User: An arginine on a helix of this bacterial RNA-binding protein meets two acidic side chains of an antibody Fv. What does the site around it want from a binder?

Target: MRVSEFGFVRTPLRRELVDLILRGEKTAGAALLVDYESEGEELPPVGERSVLLDYHDEPVGVIETTEVQVVRAADVDEQFARDEGEGFESVADWRVAHERFFGLSTETYREFTGDPNWRFDDDSMVVCERFKLVRTL

Starting Fv: VH: EVQLQQSGAELVRAGSSVKMSCKASGYDFTEYLMNWVKQRPGQGLEWIGYIDPESGDTKYNEKFKGKTTLTVDKSSSTAYMQLRSLTSEDSAVYFCAREYYVIKIVYLDYWGQGTTLTVSS VL: DIQMTQTTSSLSASLGDRVTISCRASQDISNRVNWYQQKPDGTVSLLIYYANNLHSGVPSRFSGSGSGTDYSLTISNLEQEDIATYFCQQYYRDPLTFGGGTKLEIK

The predicted pose of the binder on its target:
Amino acid sequence: MRVSEFGFVRTPLRRELVDLILRGEKTAGAALLVDYESEGEELPPVGERSVLLDYHDEPVGVIETTEVQVVRAADVDEQFARDEGEGFESVADWRVAHERFFGLSTETYREFTGDPNWRFDDDSMVVCERFKLVRTL
Amino acid sequence: EVQLQQSGAELVRAGSSVKMSCKASGYDFTEYLMNWVKQRPGQGLEWIGYIDPESGDTKYNEKFKGKTTLTVDKSSSTAYMQLRSLTSEDSAVYFCAREYYVIKIVYLDYWGQGTTLTVSS
Amino acid sequence: DIQMTQTTSSLSASLGDRVTISCRASQDISNRVNWYQQKPDGTVSLLIYYANNLHSGVPSRFSGSGSGTDYSLTISNLEQEDIATYFCQQYYRDPLTFGGGTKLEIK
């Protein structure tokens, strides 16, 4: 069973995101396609279960993937932004939050892609995953 | 108690490099991002960039890319900033500041005392 | 880059006064603004986050308000220790940017 990680390891952000999942308020999450490519990992198929880790890397739940779509960052829609359960009032709010979040790894992505000008932009491919909490641990 | 203790004042020649430090105590160093901020006399505050002490990942204000390198030593809970090819424009006070980051909220809650850098010709 | 403008660079007031310091963003920043205090010795502290939330340990005489592009820090009942320079700062979009500062003096 693979591990599903939200936010940064051992941070207040991860704690908040995990709490939203455990309360059933967060049922969607976004990652960059480049993250999967850089680690040589396949996208999670529908029905796959994964372990949810807390901010101390301890198992706290099991989630099941219910939908996976790969879209341009510019094409993320309002329903997905709302389903993230993070209080985004619009796609624009979603976008600026994710510019900061994904931007933290800008230098890592430049190294992986070999593109010194890489940045998260409208053409970046986003993996939009929907999931449900199966049980708490 | 959270504290960020910065290294002492530096007087260096133009064209050289300098590396200053920011030692954190009173919290888990890897749980918070570390930012660096420049303050020139008579000018406001300028954000230089931040580093994730856990991963080493960095982001720089493009104005400072190529000028600065941010690093950490997890074992000593210390963040470092190196400035290269120094000019008089680099004379300033430099702060490290801890970032609190949650949904919709990002702020710098604890600041070091600042390191004064004077670049002479 | 988002510009933060504090048009008042210095301000003089009396003990006990109410003072308001203004900050204008070059675009809508959806309340993603913080306020910092820098004491004369150079010490910097967070006062207000997310436009109007008081940071832990900050006296209740400080408050924040505003929306969109226009934000304010209000200090009621000024005290001697409020001698400082006050900076607004946006985090809506990187790079983080600060206002030019408003220096407060008490007569």

Expert: That arginine is R100, and its partners are H:E99 and L:D94. H: and L: mark the heavy and light chains, each numbered sequentially; target residues have no prefix. Every structure and binding effect here is computed, not measured.

User: What happens with H:Y101->L and H:V102->H in CDR-H3?

Expert: H:Y101 lies against F8, L13 and R100 and shares a backbone hydrogen bond with L13, while H:V102 touches P12. Predicted affinity decreases sharply. The histidine hydrogen-bonds to E16, but the leucine only grazes its neighbours. Losing the ring may be costly, though neither substitution is isolated.

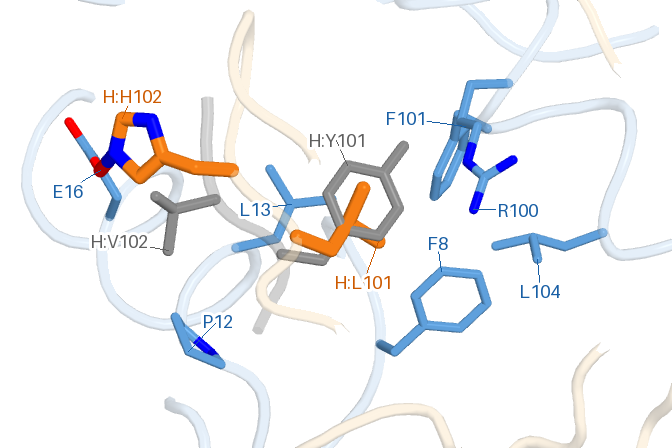
H:Y101->L and H:V102->H near F8, L13, E16 and R100, with old side chains gray, new ones orange and target residues blue. These views use one predicted model apiece and draw its polar contacts as dashes; some don't hold up in repeat predictions, and the text doesn't count them.

User: And H:Y101->K with L:R93->K?

Expert: This replaces the same tyrosine and a CDR-L3 arginine salt-bridged to target E99. The candidate is far less likely to bind, by the model. No reliable placement emerges; perhaps lysine's charge is unwelcome beside R100.

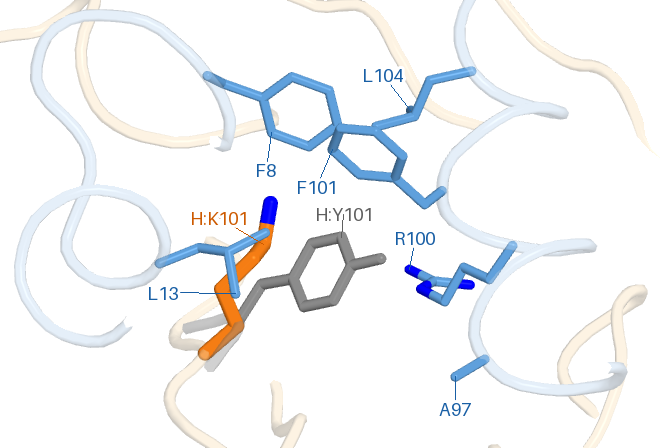
H:Y101->K laid onto the earlier pose, near F8, L13 and R100.

User: What about L:D94->F?

Expert: This CDR-L3 aspartate forms a salt bridge with R100. Predicted affinity decreases greatly. Phenylalanine rests against the arginine but cannot balance its charge, the likely problem, and several heavy-chain contacts disappear too.

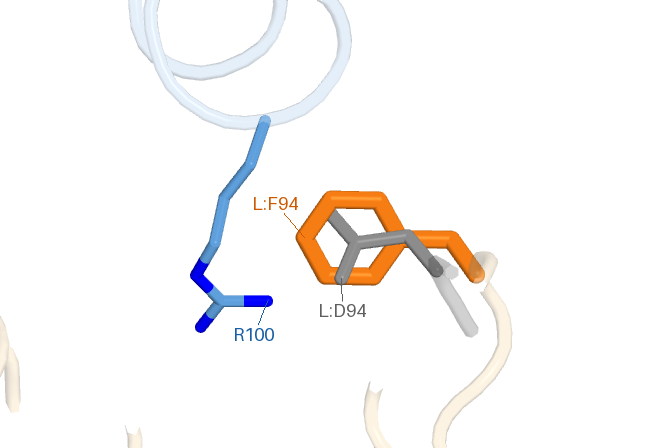
L:D94->F beside R100.

User: How does H:Y101->Q fare alone?

Expert: The ring touching F8, L13 and R100 goes, and predicted affinity decreases. Glutamine keeps the backbone bond to L13 but loses the packing, which suggests that the ring itself matters.

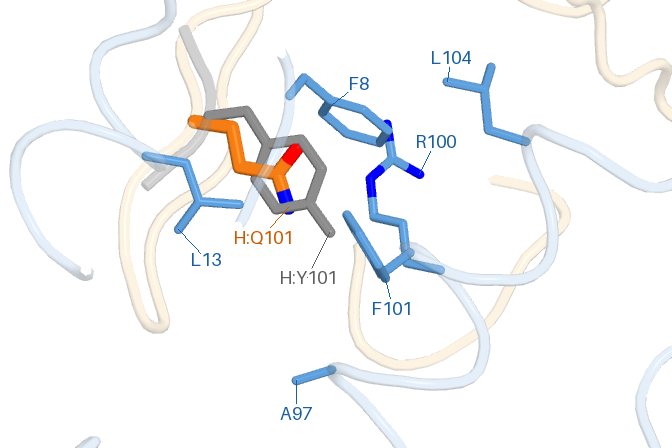
H:Y101->Q among F8, L13 and R100.

User: Suppose H:E99->F accompanies H:Y101->F?

Expert: Both original CDR-H3 residues contact R100, the glutamate through a salt bridge. By the model, binding becomes much less likely. The pose shifts, and H:F99 finds no stable partner, while H:F101 still touches F8 and R100. The missing charge is a plausible cause.

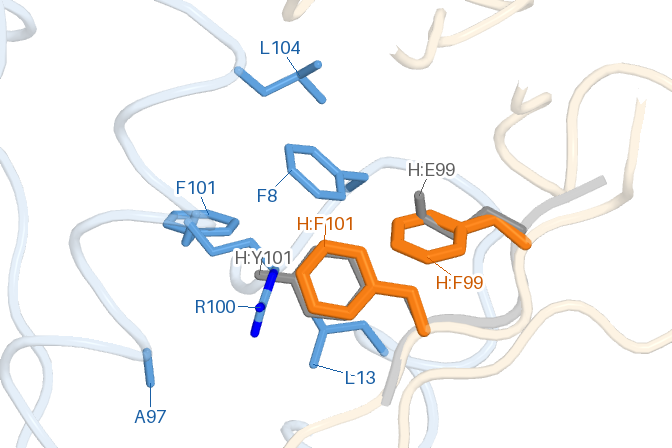
H:E99->F and H:Y101->F near F8, L13 and R100.

User: What does H:T30->F do?

Expert: This CDR-H1 threonine only brushes R10. Predicted affinity is essentially unchanged. Phenylalanine makes equally little contact, so the starting Fv remains the baseline.

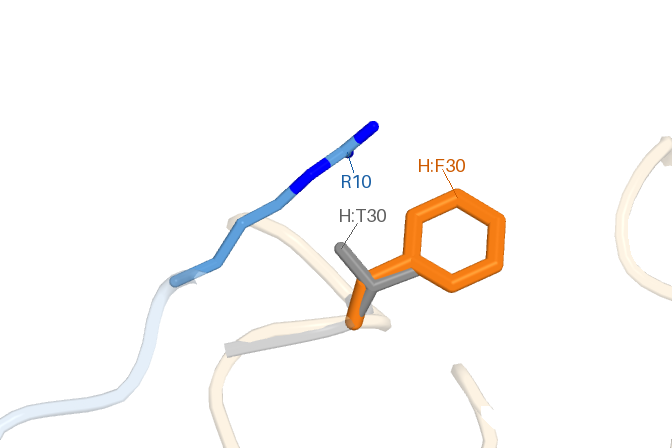
H:T30->F beside R10.

User: And H:E99->M?

Expert: This removes the heavy-chain acid paired with R100, with no other substitution. Predicted affinity decreases steeply, and the complex has no dependable pose. Methionine is similar in length but neutral, pointing to charge as the important feature.

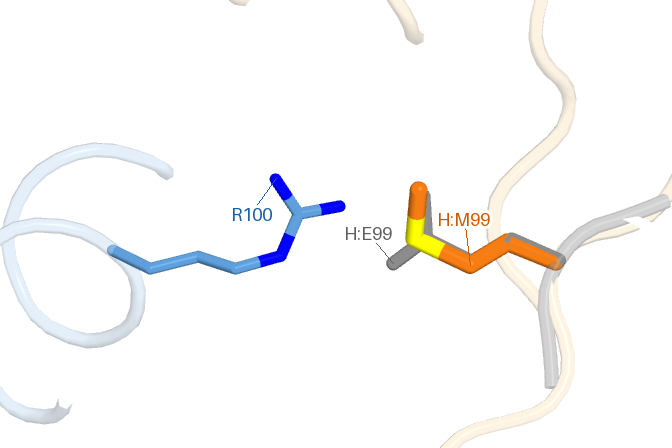
H:E99->M laid onto the earlier pose, beside R100.

User: What about L:R93->K by itself?

Expert: The arginine pairs with target E99. The candidate is about as likely to bind as the baseline, by the model. Lysine holds no steady contact, so that bridge seems dispensable, and H:Y101->K probably explains the earlier double-lysine result.

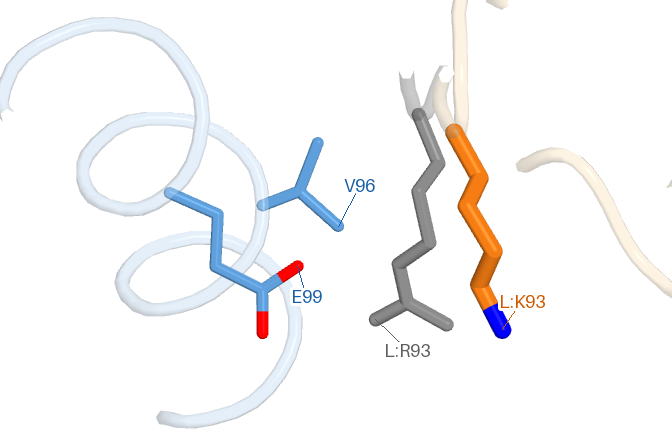
L:R93->K near target V96 and E99.

User: How about H:I103->F?

Expert: This CDR-H3 isoleucine touches E16, L17 and E86, and its backbone hydrogen-bonds to E16. The model makes binding far less likely. Without a trustworthy pose, crowding by the larger ring is only a guess.

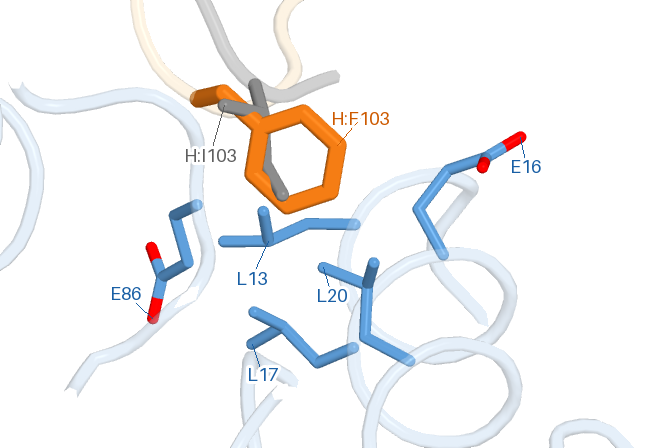
H:I103->F near E16, L17 and E86.

User: And H:L33->Q?

Expert: The leucine, in CDR-H1, sits against L104. Predicted affinity increases, and this candidate becomes the baseline. Glutamine touches the same residue, so the contacts do not explain the gain.

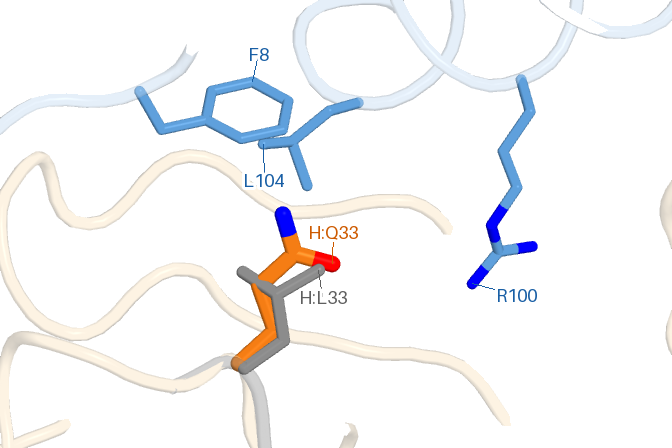
H:L33->Q near F8, R100 and L104.

User: What follows from H:Y101->F with L:R32->Y?

Expert: The tyrosine contacts F8, L13 and R100; the CDR-L1 arginine scarcely reaches D93. This candidate is more likely to bind, by the model, and both substitutions carry forward. H:F101 keeps those contacts and adds target F101, while L:Y32 hydrogen-bonds to D93 and leans on V96. A less polar ring may suit the hydrophobic patch, and the light chain may grip better, but their contributions cannot be separated.

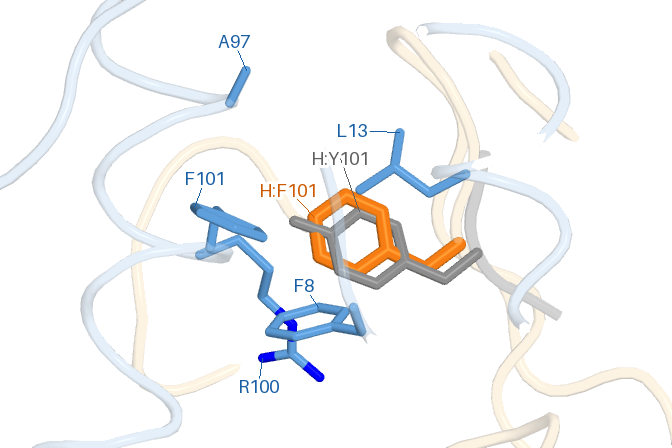
H:Y101->F among target F8, L13, R100 and F101.

User: What does H:V106->D bring?

Expert: This CDR-H3 valine lies against R100. There is a large decrease in predicted affinity. Aspartate adds a salt bridge to R100, but contacts with F8 and L104 vanish elsewhere. With two acids already there, a third may cost more in repulsion and lost hydration than it returns.

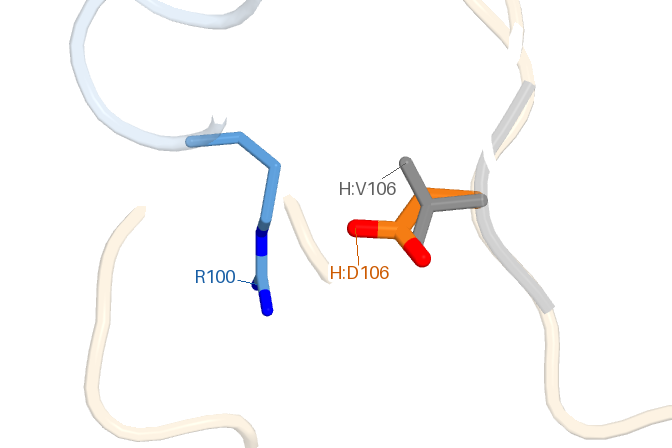
H:V106->D beside R100.

User: And H:D57->S?

Expert: The CDR-H2 aspartate touches L104 and hydrogen-bonds to S105 and T108. Binding is less likely, by the model. Serine just skims L104 and T108, apparently too short to keep the bonds.

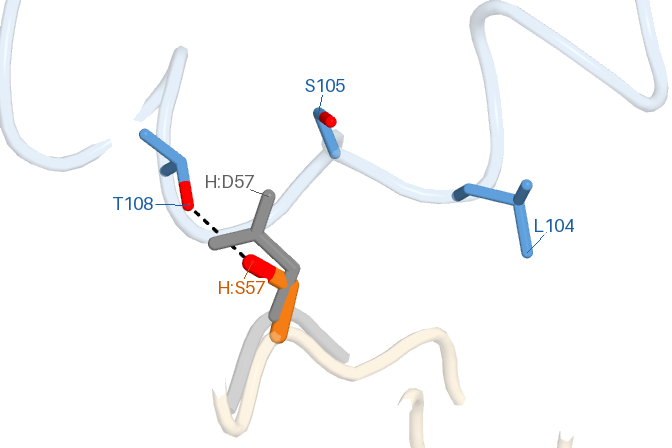
H:D57->S near L104, S105 and T108.

User: How does H:I103->P fare?

Expert: The isoleucine still contacts E16, L17 and E86. Predicted affinity increases, and proline joins the baseline. It gives up the backbone bond to E16 but nestles against L13, E16 and E86, while H:K104 gains contact with G87. Its compact ring may steady the loop where phenylalanine seems too bulky.

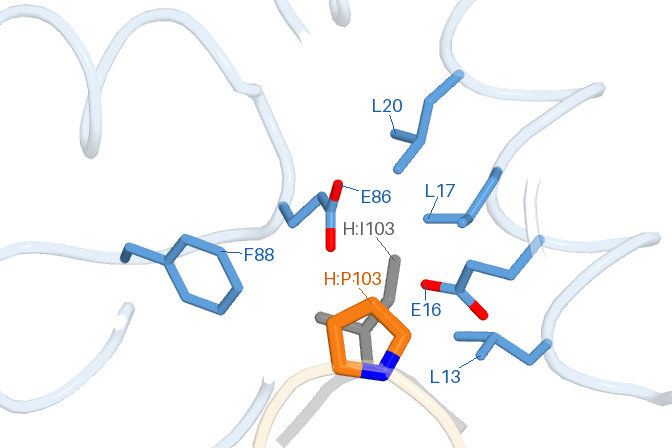
H:I103->P near L13, E16, L17 and E86.

User: What about L:R93->K on this baseline?

Expert: Here the arginine only grazes target R95 and E99. Predicted affinity holds about level. Lysine makes faint contact with E99, consistent with a peripheral position, and arginine stays.

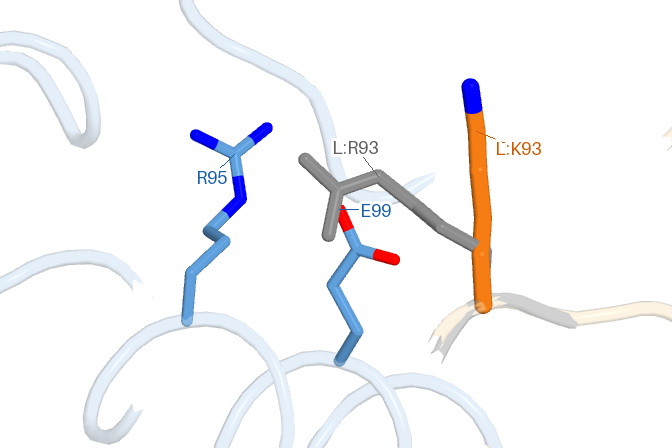
L:R93->K near target R95 and E99.

User: And H:I51->M with H:D57->Y?

Expert: In CDR-H2, the isoleucine hardly reaches L104, while the aspartate bonds to S105 and T108. Predicted affinity decreases. Methionine has no lasting contact, and tyrosine lies against G103, T106 and E107 without those hydrogen bonds. Their loss would fit the serine result, though methionine may contribute.

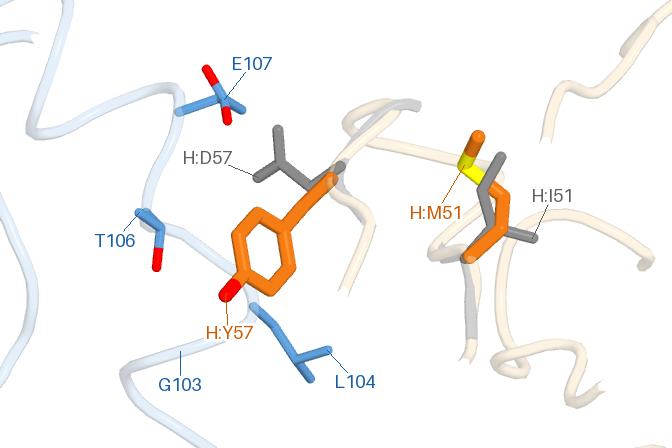
H:I51->M and H:D57->Y near G103, L104, T106 and E107, with the old binder laid onto the new pose.

User: What happens with H:D52->P?

Expert: This CDR-H2 aspartate rests on L104. By the model, binding is about equally likely. Proline keeps that contact, and hydrogen bonds gained and lost elsewhere may cancel. The baseline stands.

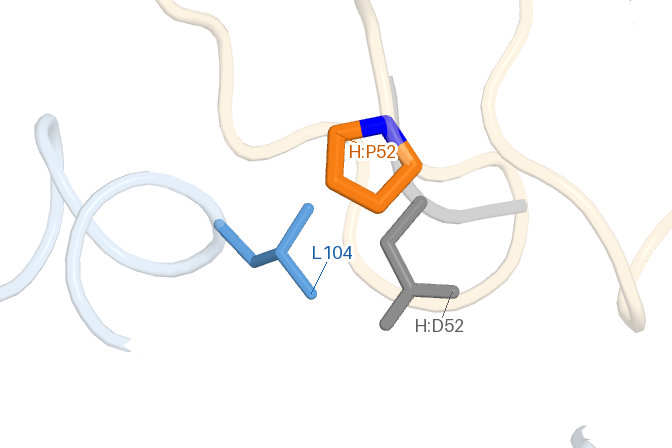
H:D52->P beside L104.

User: Which design comes out best overall?

Expert: The one carrying H:L33->Q, H:Y101->F, H:I103->P and L:R32->Y. Its predicted affinity is far above the starting Fv's, and its interface is modelled with confidence.

Final Fv: VH: EVQLQQSGAELVRAGSSVKMSCKASGYDFTEYQMNWVKQRPGQGLEWIGYIDPESGDTKYNEKFKGKTTLTVDKSSSTAYMQLRSLTSEDSAVYFCAREYFVPKIVYLDYWGQGTTLTVSS VL: DIQMTQTTSSLSASLGDRVTISCRASQDISNYVNWYQQKPDGTVSLLIYYANNLHSGVPSRFSGSGSGTDYSLTISNLEQEDIATYFCQQYYRDPLTFGGGTKLEIK

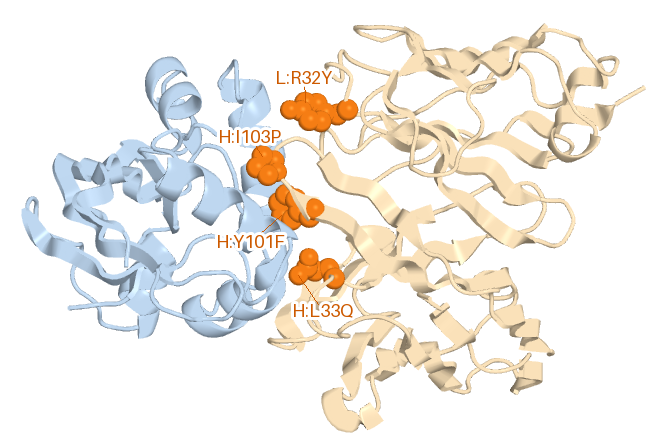
The whole final complex, with the target pale blue, the binder pale orange and the substituted side chains as orange spheres.

User: So what does this target want from a binder?

Expert: The predictions favor acids at H:E99 and L:D94 to pair with R100, with a small hydrophobic neighbour at H:V106. They favor an aromatic ring at H:101 against F8 and L13, compact proline at H:103, and aspartate at H:57 to bond with S105 and T108. Glutamine is preferred to leucine at H:33 for unclear reasons, while tyrosine at L:32 is supported only together with H:F101. H:30, H:52 and L:93 tolerate the substitutions tried.

They disfavor replacing either of R100's acids with a hydrophobic residue, adding a third acid at H:106, giving up the ring at H:101, placing a bulky ring at H:103, or losing the hydrogen bonds of H:D57.